The target was the ribonuclease P protein component from Micrococcales.

Target sequence: MVVVQMRTHSMTDPGPTRVGFVVSKAVGDAVTRNRVKRILRHAVAARLSQIGEGQDIVIRALPSASHGVSTTGSRRLRAEVDTLLDRVCESSPSRPSPLVSR

Starting antibody Fv, with each chain numbered sequentially: VH: EVKLEESGGGLVQPGGSMKLSCVASGITFSDNEFSWVRQSPEKGLEWVAEILTESYEYATHYAASVKGRFTISRDDSKSSVYLQMNNLRPEDTGIYYCTTPSDFRVLEFYWGQGTSLTVSS VL: DIVLTQSPASLAVSLGQRATISCRASESLSEGGFDGLNWFQQRPGQPPKLLIYAVSVLLSGVPARFSGSGSGTDFSLNIHPMEEDDTAMYFCQQDITDVKTFGGGTKLEIK

This is the structural model for those sequences.
Amino acid sequence: MVVVQMRTHSMTDPGPTRVGFVVSKAVGDAVTRNRVKRILRHAVAARLSQIGEGQDIVIRALPSASHGVSTTGSRRLRAEVDTLLDRVCESSPSRPSPLVSR
Amino acid sequence: EVKLEESGGGLVQPGGSMKLSCVASGITFSDNEFSWVRQSPEKGLEWVAEILTESYEYATHYAASVKGRFTISRDDSKSSVYLQMNNLRPEDTGIYYCTTPSDFRVLEFYWGQGTSLTVSS
Amino acid sequence: DIVLTQSPASLAVSLGQRATISCRASESLSEGGFDGLNWFQQRPGQPPKLLIYAVSVLLSGVPARFSGSGSGTDFSLNIHPMEEDDTAMYFCQQDITDVKTFGGGTKLEIK
Repeated sequence: MVVVQMRTHSMTDPGPTRVGFVVSKAVGDAVTRNRVKRILRHAVAARLSQIGEGQDIVIRALPSASHGVSTTGSRRLRAEVDTLLDRVCESSPSRPSPLVSR
Repeated sequence: EVKLEESGGGLVQPGGSMKLSCVASGITFSDNEFSWVRQSPEKGLEWVAEILTESYEYATHYAASVKGRFTISRDDSKSSVYLQMNNLRPEDTGIYYCTTPSDFRVLEFYWGQGTSLTVSS
Repeated sequence: DIVLTQSPASLAVSLGQRATISCRASESLSEGGFDGLNWFQQRPGQPPKLLIYAVSVLLSGVPARFSGSGSGTDFSLNIHPMEEDDTAMYFCQQDITDVKTFGGGTKLEIK
């Protein structure tokens, strides 16, 4: 139902982690898409301490995310985000890499 | 630095109209949804209205207490949000804040300093 | 619109003790394993700030002495130990529907 992409900020001043949500019209109407975005935001919020600072994260809802507005679907949507965030957090450094020439 | 600046408040008689403005800077305006929240000593905080982004077709939502009387709008080219208030009542008196949640900063909510509205004879 | 009822309206707590603020919703705030109930803090002379998101998620910079709990229609904000800086108004807020609503607020101060 979702794709998660994560990138580390500049090493000089990493700043706070930023999260973007992409919920296209293929998911449904504006009401459905806003509900999906809210569910995704809640799922990410619960994981921000593990992600840490200095990351850019994009969460993209696929068309099947329209099922995530039901009681059962909302739980599965959240669980999928949790799984994908675990994967990207395992491959990311816990702190910025040393400064390199740009 | 994100900055929200409200303006347009003042004194108005019951039944009158007023338009509030909020100018935002330090954010990508078109990526942000915006809300108006008001505060009075009698009622505390009241969420008033919200307007979503262009990708959500600028959908709007209103509190029951203002629906049909208030209209929220935005002009992305001016980084501005507006609240048109018609048929004003004494209970609409309060400080009106422009707010936005950040999609790009760790659940941050940005608030302006507020603009004061008084509805009184 | 969902009505949020906070209690008490005012609370005085001795330094170092526990403060507990309740919020009750007129409808369930549960959706798919989470509850859309947030807590805002408003210090004197300042606009409100988000303190706790989705019942129990503390925002960055919020001290660990703050905690939130609850589900469905009944929620609580706990502060332990109470400190001078915690003197403020506290509001619960729901965001599970397109029409958001706030609780009536609780004034918290040092006894």

All structures and effects on binding described here were predicted by computation, not measured.

## Design 1: three aromatics and a glycine

Heavy-chain Tyr56Glu + light-chain Gly33Met + Phe34Leu + Tyr53Leu scored far below the parent, here the starting antibody. Heavy-chain Tyr56 had rested against target Arg33, Asn34 and Lys37, and both light-chain rings against target His42. Losing this packing was a plausible cause, but the variant could not be placed reliably.

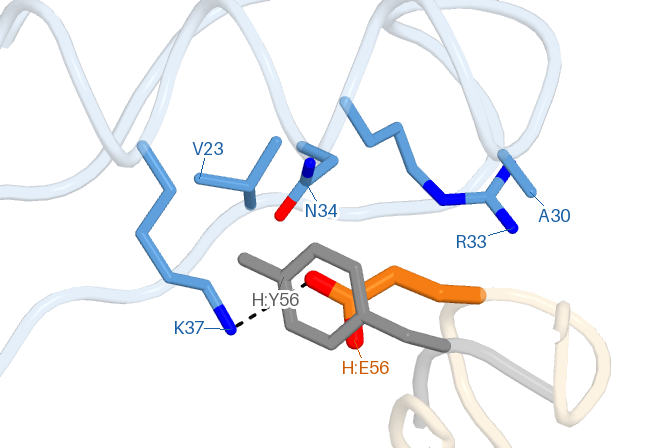
Heavy-chain Tyr56Glu, with the old side chain gray, the new one orange, and target residues including Arg33, Asn34 and Lys37 blue. Here and below, any dashes link polar atoms that lie close in one sampled model; the text follows the consensus of the predictions, so the two can differ.

## Design 2: two CDR-L1 glycines

Light-chain Gly33Ser + Gly36Gln also scored far below the parent. The Gly33 backbone had hydrogen-bonded to target Arg78, while Gly36 grazed target His42. No dependable complex emerged, although the loop may have needed glycine's small size or flexibility.

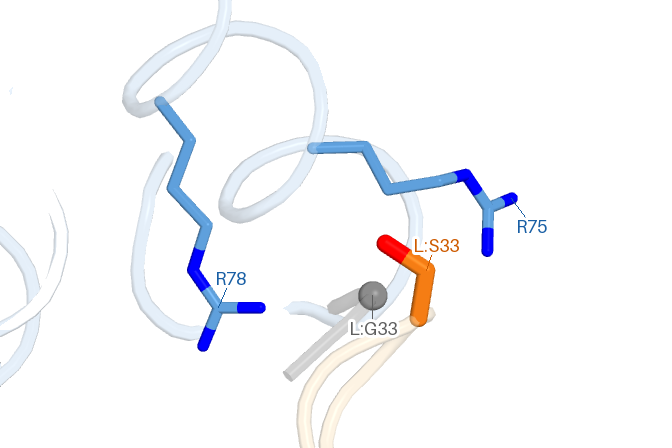
Light-chain Gly33Ser beside target Arg75 and Arg78.

## Design 3: exchanging rings

Heavy-chain Tyr56Phe + light-chain Tyr53His scored below the parent. Framework Tyr53 had covered target Arg41, His42 and Ala45, hydrogen-bonding to His42. Retaining rings was not sufficient, and with the new geometry uncertain, neither substitution could be singled out.

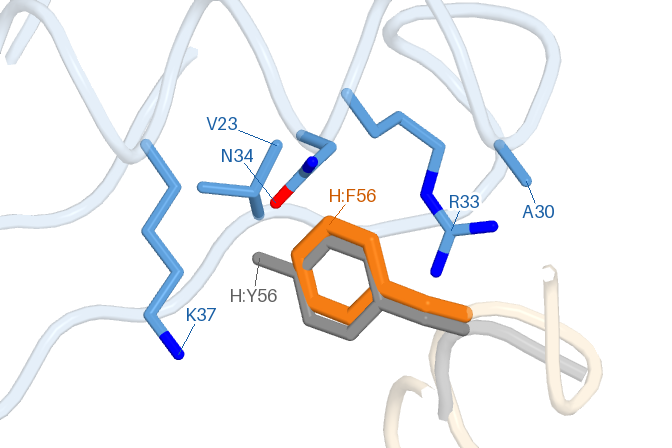
Heavy-chain Tyr56Phe with target Arg33, Asn34 and Lys37.

## Design 4: four loops

Heavy-chain Ser55Asn + Asp103Leu + light-chain Phe34Leu + Ile96Lys scored about level with the parent. Heavy-chain position 103 lost its salt bridges to target Lys37 and Arg41, and light-chain Leu34 shifted from target Ile39 toward Ala43 and Arg78. The other substituted positions kept their backbone hydrogen bonds. A new bridge from heavy-chain Glu57 to target Arg33 may have offset the losses.

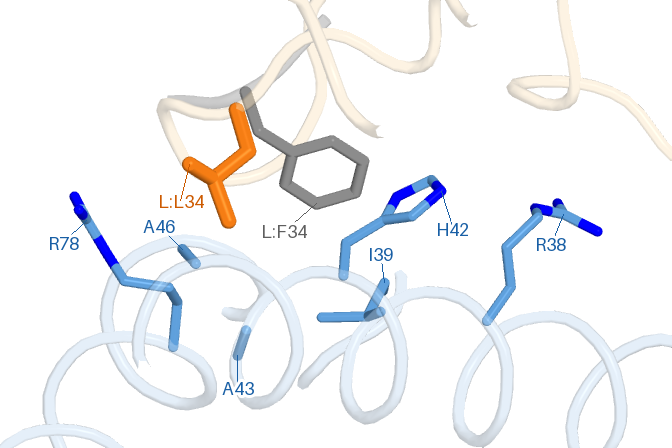
Light-chain Phe34Leu among target Ile39, His42, Ala43 and Arg78.

## Design 5: methionine in CDR-L1

Light-chain Gly32Met scored below the parent. The glycine had only brushed target Ser74, Arg75 and Arg78. Methionine may have crowded this edge or distorted the loop, but its placement was unresolved.

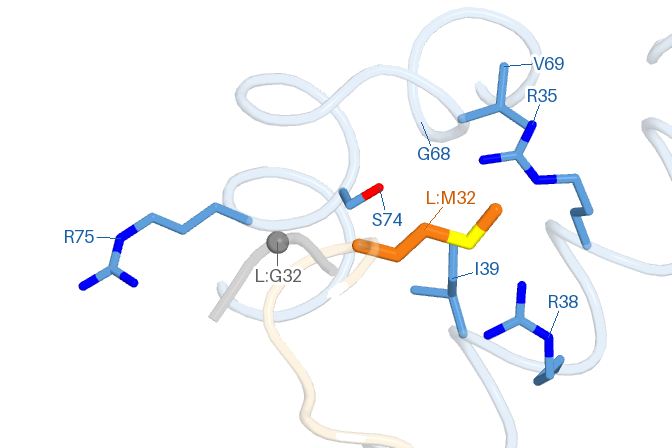
Light-chain Gly32Met, overlaid on the parent's pose, near target Ser74 and Arg75.

## Design 6: CDR-H3 and CDR-L1

Heavy-chain Pro101Leu + light-chain Phe34Ser scored above the parent and replaced it. Leu101 packed against target Arg41, which proline had scarcely reached, and the heavy-chain Ser102 backbone gained a hydrogen bond to that arginine. Ser34 gave up target Ile39 but kept His42 and hydrogen-bonded to Arg78. Either substitution could have supplied the gain, which came despite heavy-chain Arg105 approaching the like-charged target Arg18.

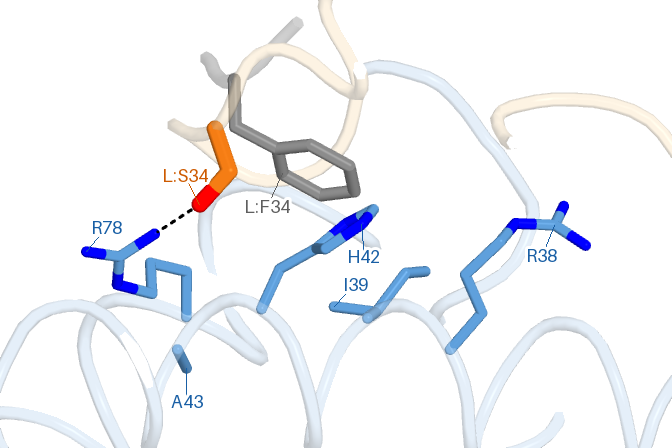
Light-chain Phe34Ser with target Ile39, His42 and Arg78.

## Design 7: glutamine in CDR-H3

Heavy-chain Leu101Gln scored on a par with the new parent. Glutamine still lay against target Arg41, suggesting that reach mattered more than hydrophobicity here.

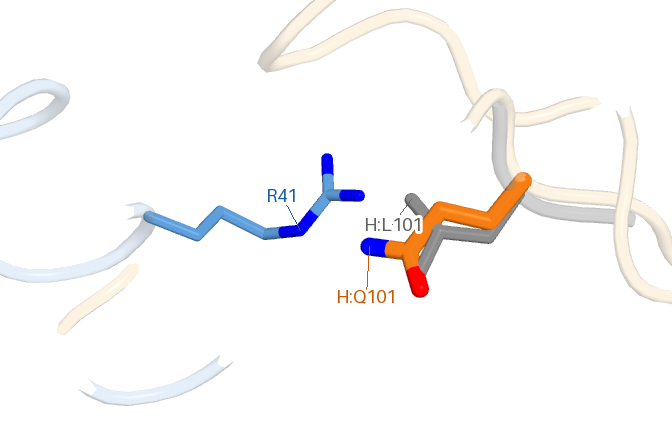
Heavy-chain Leu101Gln beside target Arg41.

## Design 8: glutamine in CDR-L3

Light-chain Ile96Gln left the score essentially unchanged. Both residues hydrogen-bonded to target Arg38 through the backbone, which probably explained the tolerance.

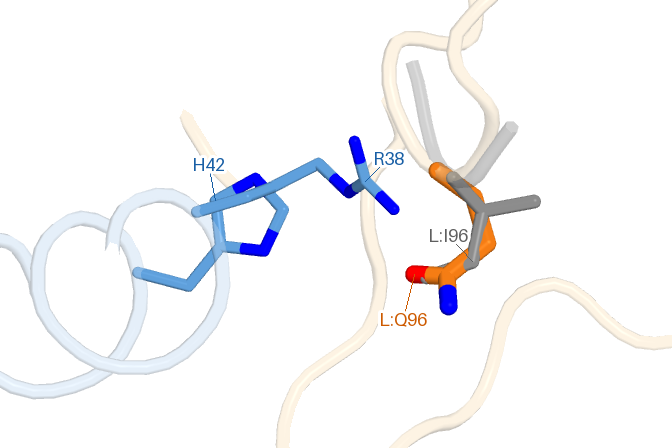
Light-chain Ile96Gln near target Arg38 and His42.

## Design 9: tyrosines and aspartates

Heavy-chain Ser55Asp + light-chain Ser34Tyr + Asp35Asn + Ile96Tyr scored much like the parent. Tyr34 traded the hydrogen bond to target Arg78 for packing against Ile39, while Asp55 and Tyr96 preserved their backbone bonds. Light-chain Glu31 lost its salt bridges, but light-chain Asp98 gained one to target Arg35, so the changes may have cancelled.

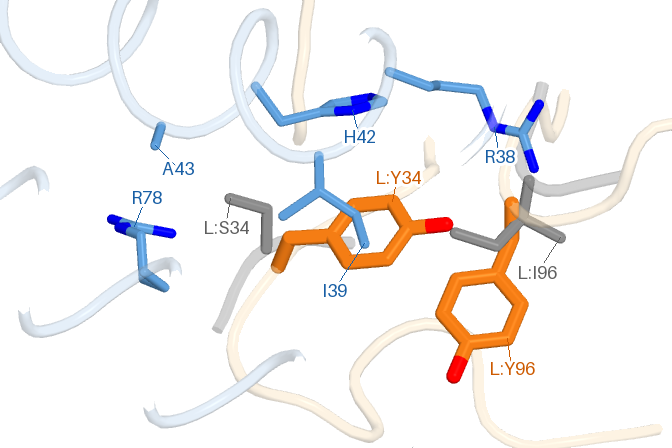
Light-chain Ser34Tyr + Ile96Tyr with target Arg38, Ile39, His42 and Arg78.

## Design 10: leucine in CDR-L3

With light-chain Ile96Leu, the score again held steady. The backbone bond to target Arg38 persisted, further suggesting that this side chain mattered little.

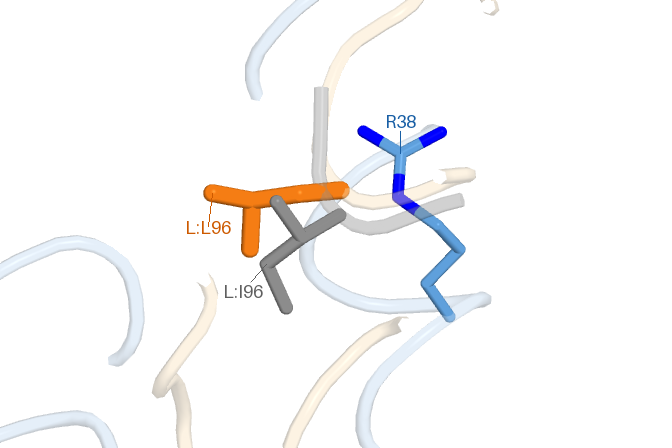
Light-chain Ile96Leu beside target Arg38.

## Design 11: isoleucine in CDR-L2

Light-chain Val57Ile roughly matched the parent. The longer side chain met target Ala45 and Ala46 more fully, but light-chain hydrogen bonds to target His42 and Arg78 disappeared elsewhere, perhaps offsetting any benefit.

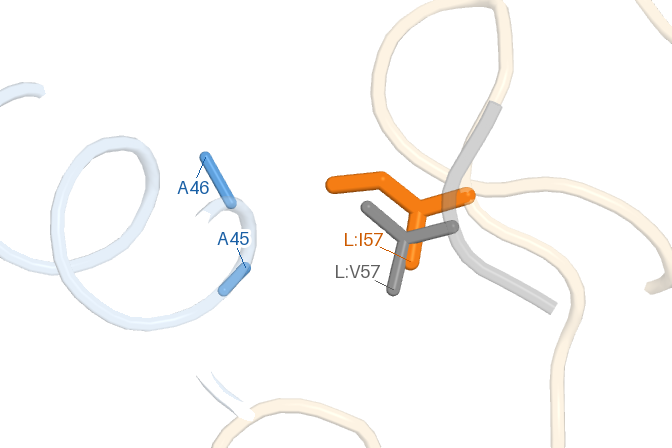
Light-chain Val57Ile with target Ala45 and Ala46.

## Design 12: tyrosine in CDR-H1

Heavy-chain Glu33Tyr scored below the parent. A salt bridge to target Lys37 gave way to hydrogen bonds with Asn34 and Lys37. On this basic helix, a neutral hydroxyl apparently could not replace a complementary charge.

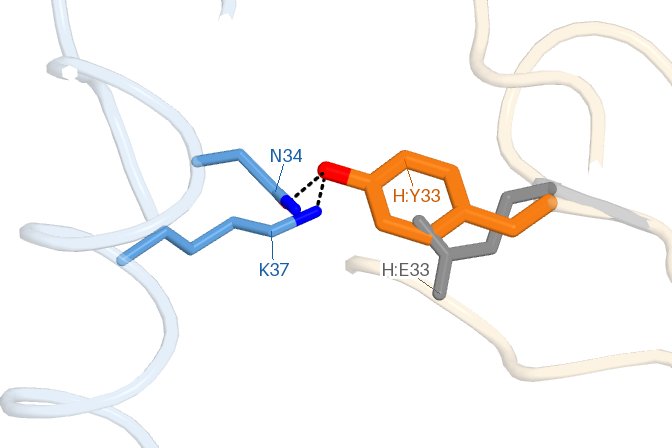
Heavy-chain Glu33Tyr near target Asn34 and Lys37.

## Design 13: a framework hydroxyl

Light-chain Tyr53Phe scored about the same as the parent. The ring still covered target Arg41, His42 and Ala45, so the lost hydrogen bond to His42 appeared dispensable.

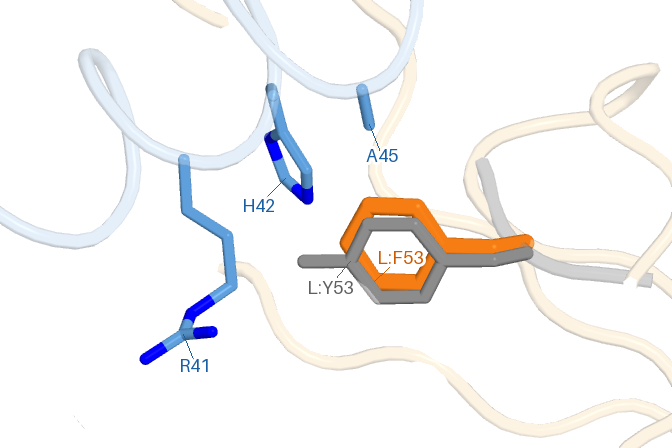
Light-chain Tyr53Phe with target Arg41, His42 and Ala45.

## Design 14: CDR-H2 and the framework

Heavy-chain Leu52Asn + light-chain Tyr53Val scored below the parent. Asn52 replaced packing against target Asn34 with a hydrogen bond, while Val53 lost target Arg41 and His42 and hardly reached Ala45. The missing ring was a plausible cause, though its effect was not isolated.

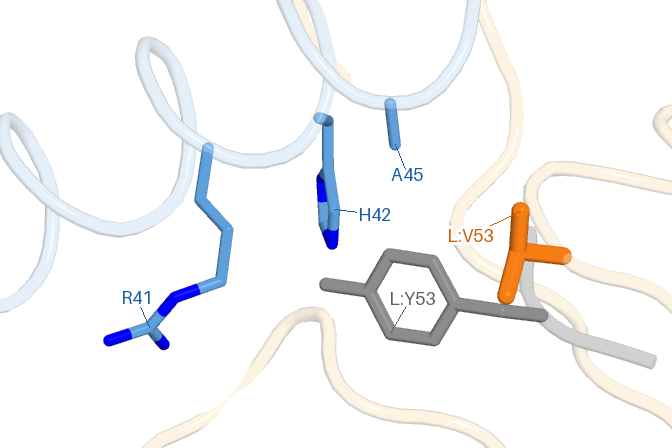
Light-chain Tyr53Val near target Arg41, His42 and Ala45.

## Design 15: glycine in CDR-H3

Heavy-chain Arg105Gly scored above the parent and was carried forward. The arginine had sat close to target Arg18. Glycine removed that charge and hydrogen-bonded through its backbone to target Arg41 and to the backbone of Val19, in a target strand. Relief of repulsion probably helped, as may the flexibility to settle along the strand.

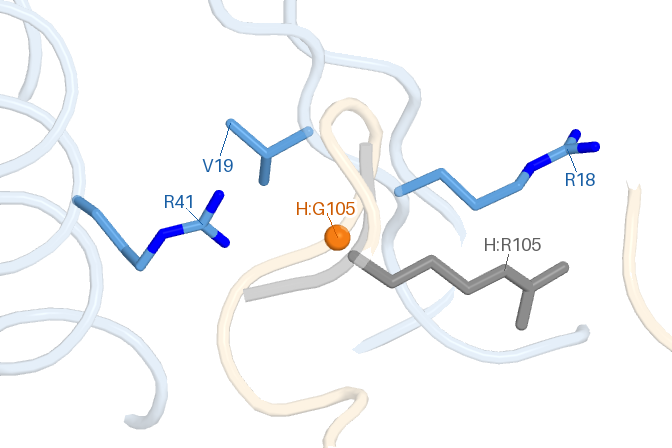
Heavy-chain Arg105Gly with target Arg18, Val19 and Arg41.

## Design 16: lysine in CDR-L3

Light-chain Asp95Lys scored far below the parent. Aspartate had hydrogen-bonded to target His42 and, through its backbone, to Arg38, whereas lysine merely skimmed Arg38. CDR-H3 also lost backbone bonds to target Val19 and Phe21, suggesting that a positive charge facing the basic helix disturbed the wider interface.

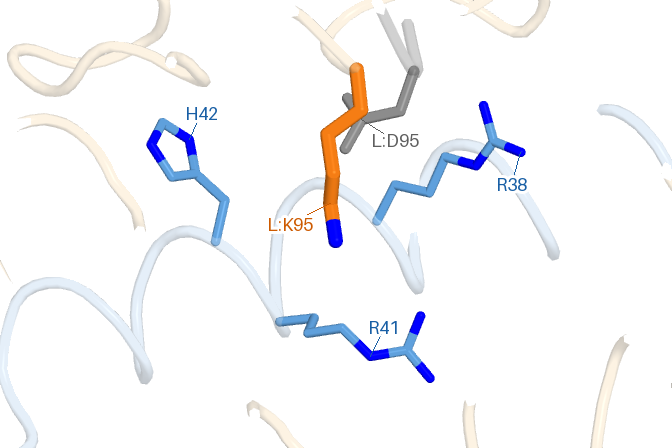
Light-chain Asp95Lys near target Arg38, Arg41 and His42.

## Design 17: substitutions on both chains

Heavy-chain Ser55Asp + light-chain Glu31Met + Tyr53Phe + Ala54Gly scored above the parent and was retained. Asp55 added a salt bridge to target Arg33 while keeping its backbone bond. Met31 surrendered bridges to target Arg35 and Arg38 and lay across Arg38, Ile39 and His42, a partly nonpolar patch suited to a flexible hydrophobic side chain. Phe53 preserved the ring packing, and Gly54 remained peripheral. No substitution could be credited alone, and Ser55Asp and Tyr53Phe had each appeared in neutral designs.

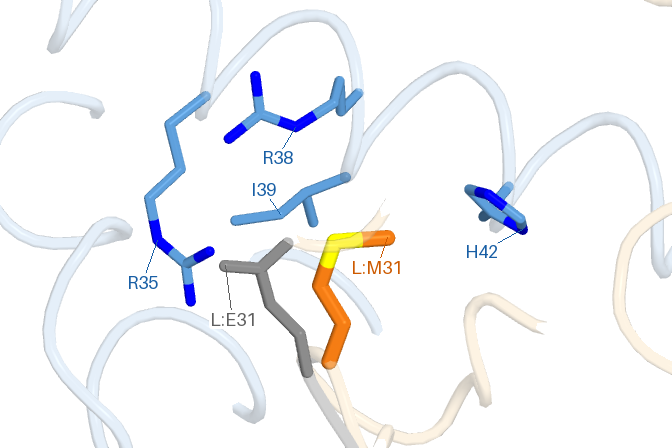
Light-chain Glu31Met among target Arg35, Arg38, Ile39 and His42.

## The resulting antibody

Design 17 was the best overall and scored far above the start, with a moderately confident predicted interface. It carried heavy-chain Ser55Asp + Pro101Leu + Arg105Gly and light-chain Glu31Met + Phe34Ser + Tyr53Phe + Ala54Gly.

Final sequence: VH: EVKLEESGGGLVQPGGSMKLSCVASGITFSDNEFSWVRQSPEKGLEWVAEILTEDYEYATHYAASVKGRFTISRDDSKSSVYLQMNNLRPEDTGIYYCTTLSDFGVLEFYWGQGTSLTVSS VL: DIVLTQSPASLAVSLGQRATISCRASESLSMGGSDGLNWFQQRPGQPPKLLIFGVSVLLSGVPARFSGSGSGTDFSLNIHPMEEDDTAMYFCQQDITDVKTFGGGTKLEIK

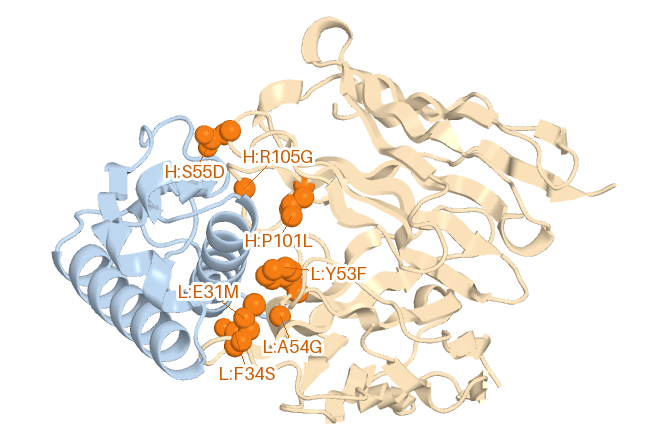
The final complex, with the target pale blue, the antibody pale orange and side chains differing from the start as orange spheres.

The predictions favored a binder that met the target's basic helix with acidic residues and close packing. On the heavy chain, this meant acids at positions 33 and 55 facing target Lys37 and Arg33, Leu52 and Tyr56 around target Asn34, leucine or glutamine at 101 against target Arg41, and glycine at 105. On the light chain, it meant tyrosine or phenylalanine at 53 and aspartate at 95 around target His42, with Met31 and Ser34 supported only in combinations. Light-chain position 96 acted through its backbone and accepted varied side chains.

The predictions disfavored positive charge at heavy-chain 105 or light-chain 95, and replacement of the acid at heavy-chain 33 by tyrosine. With less structural certainty, they also argued against enlarging the CDR-L1 glycines or removing several interface rings together.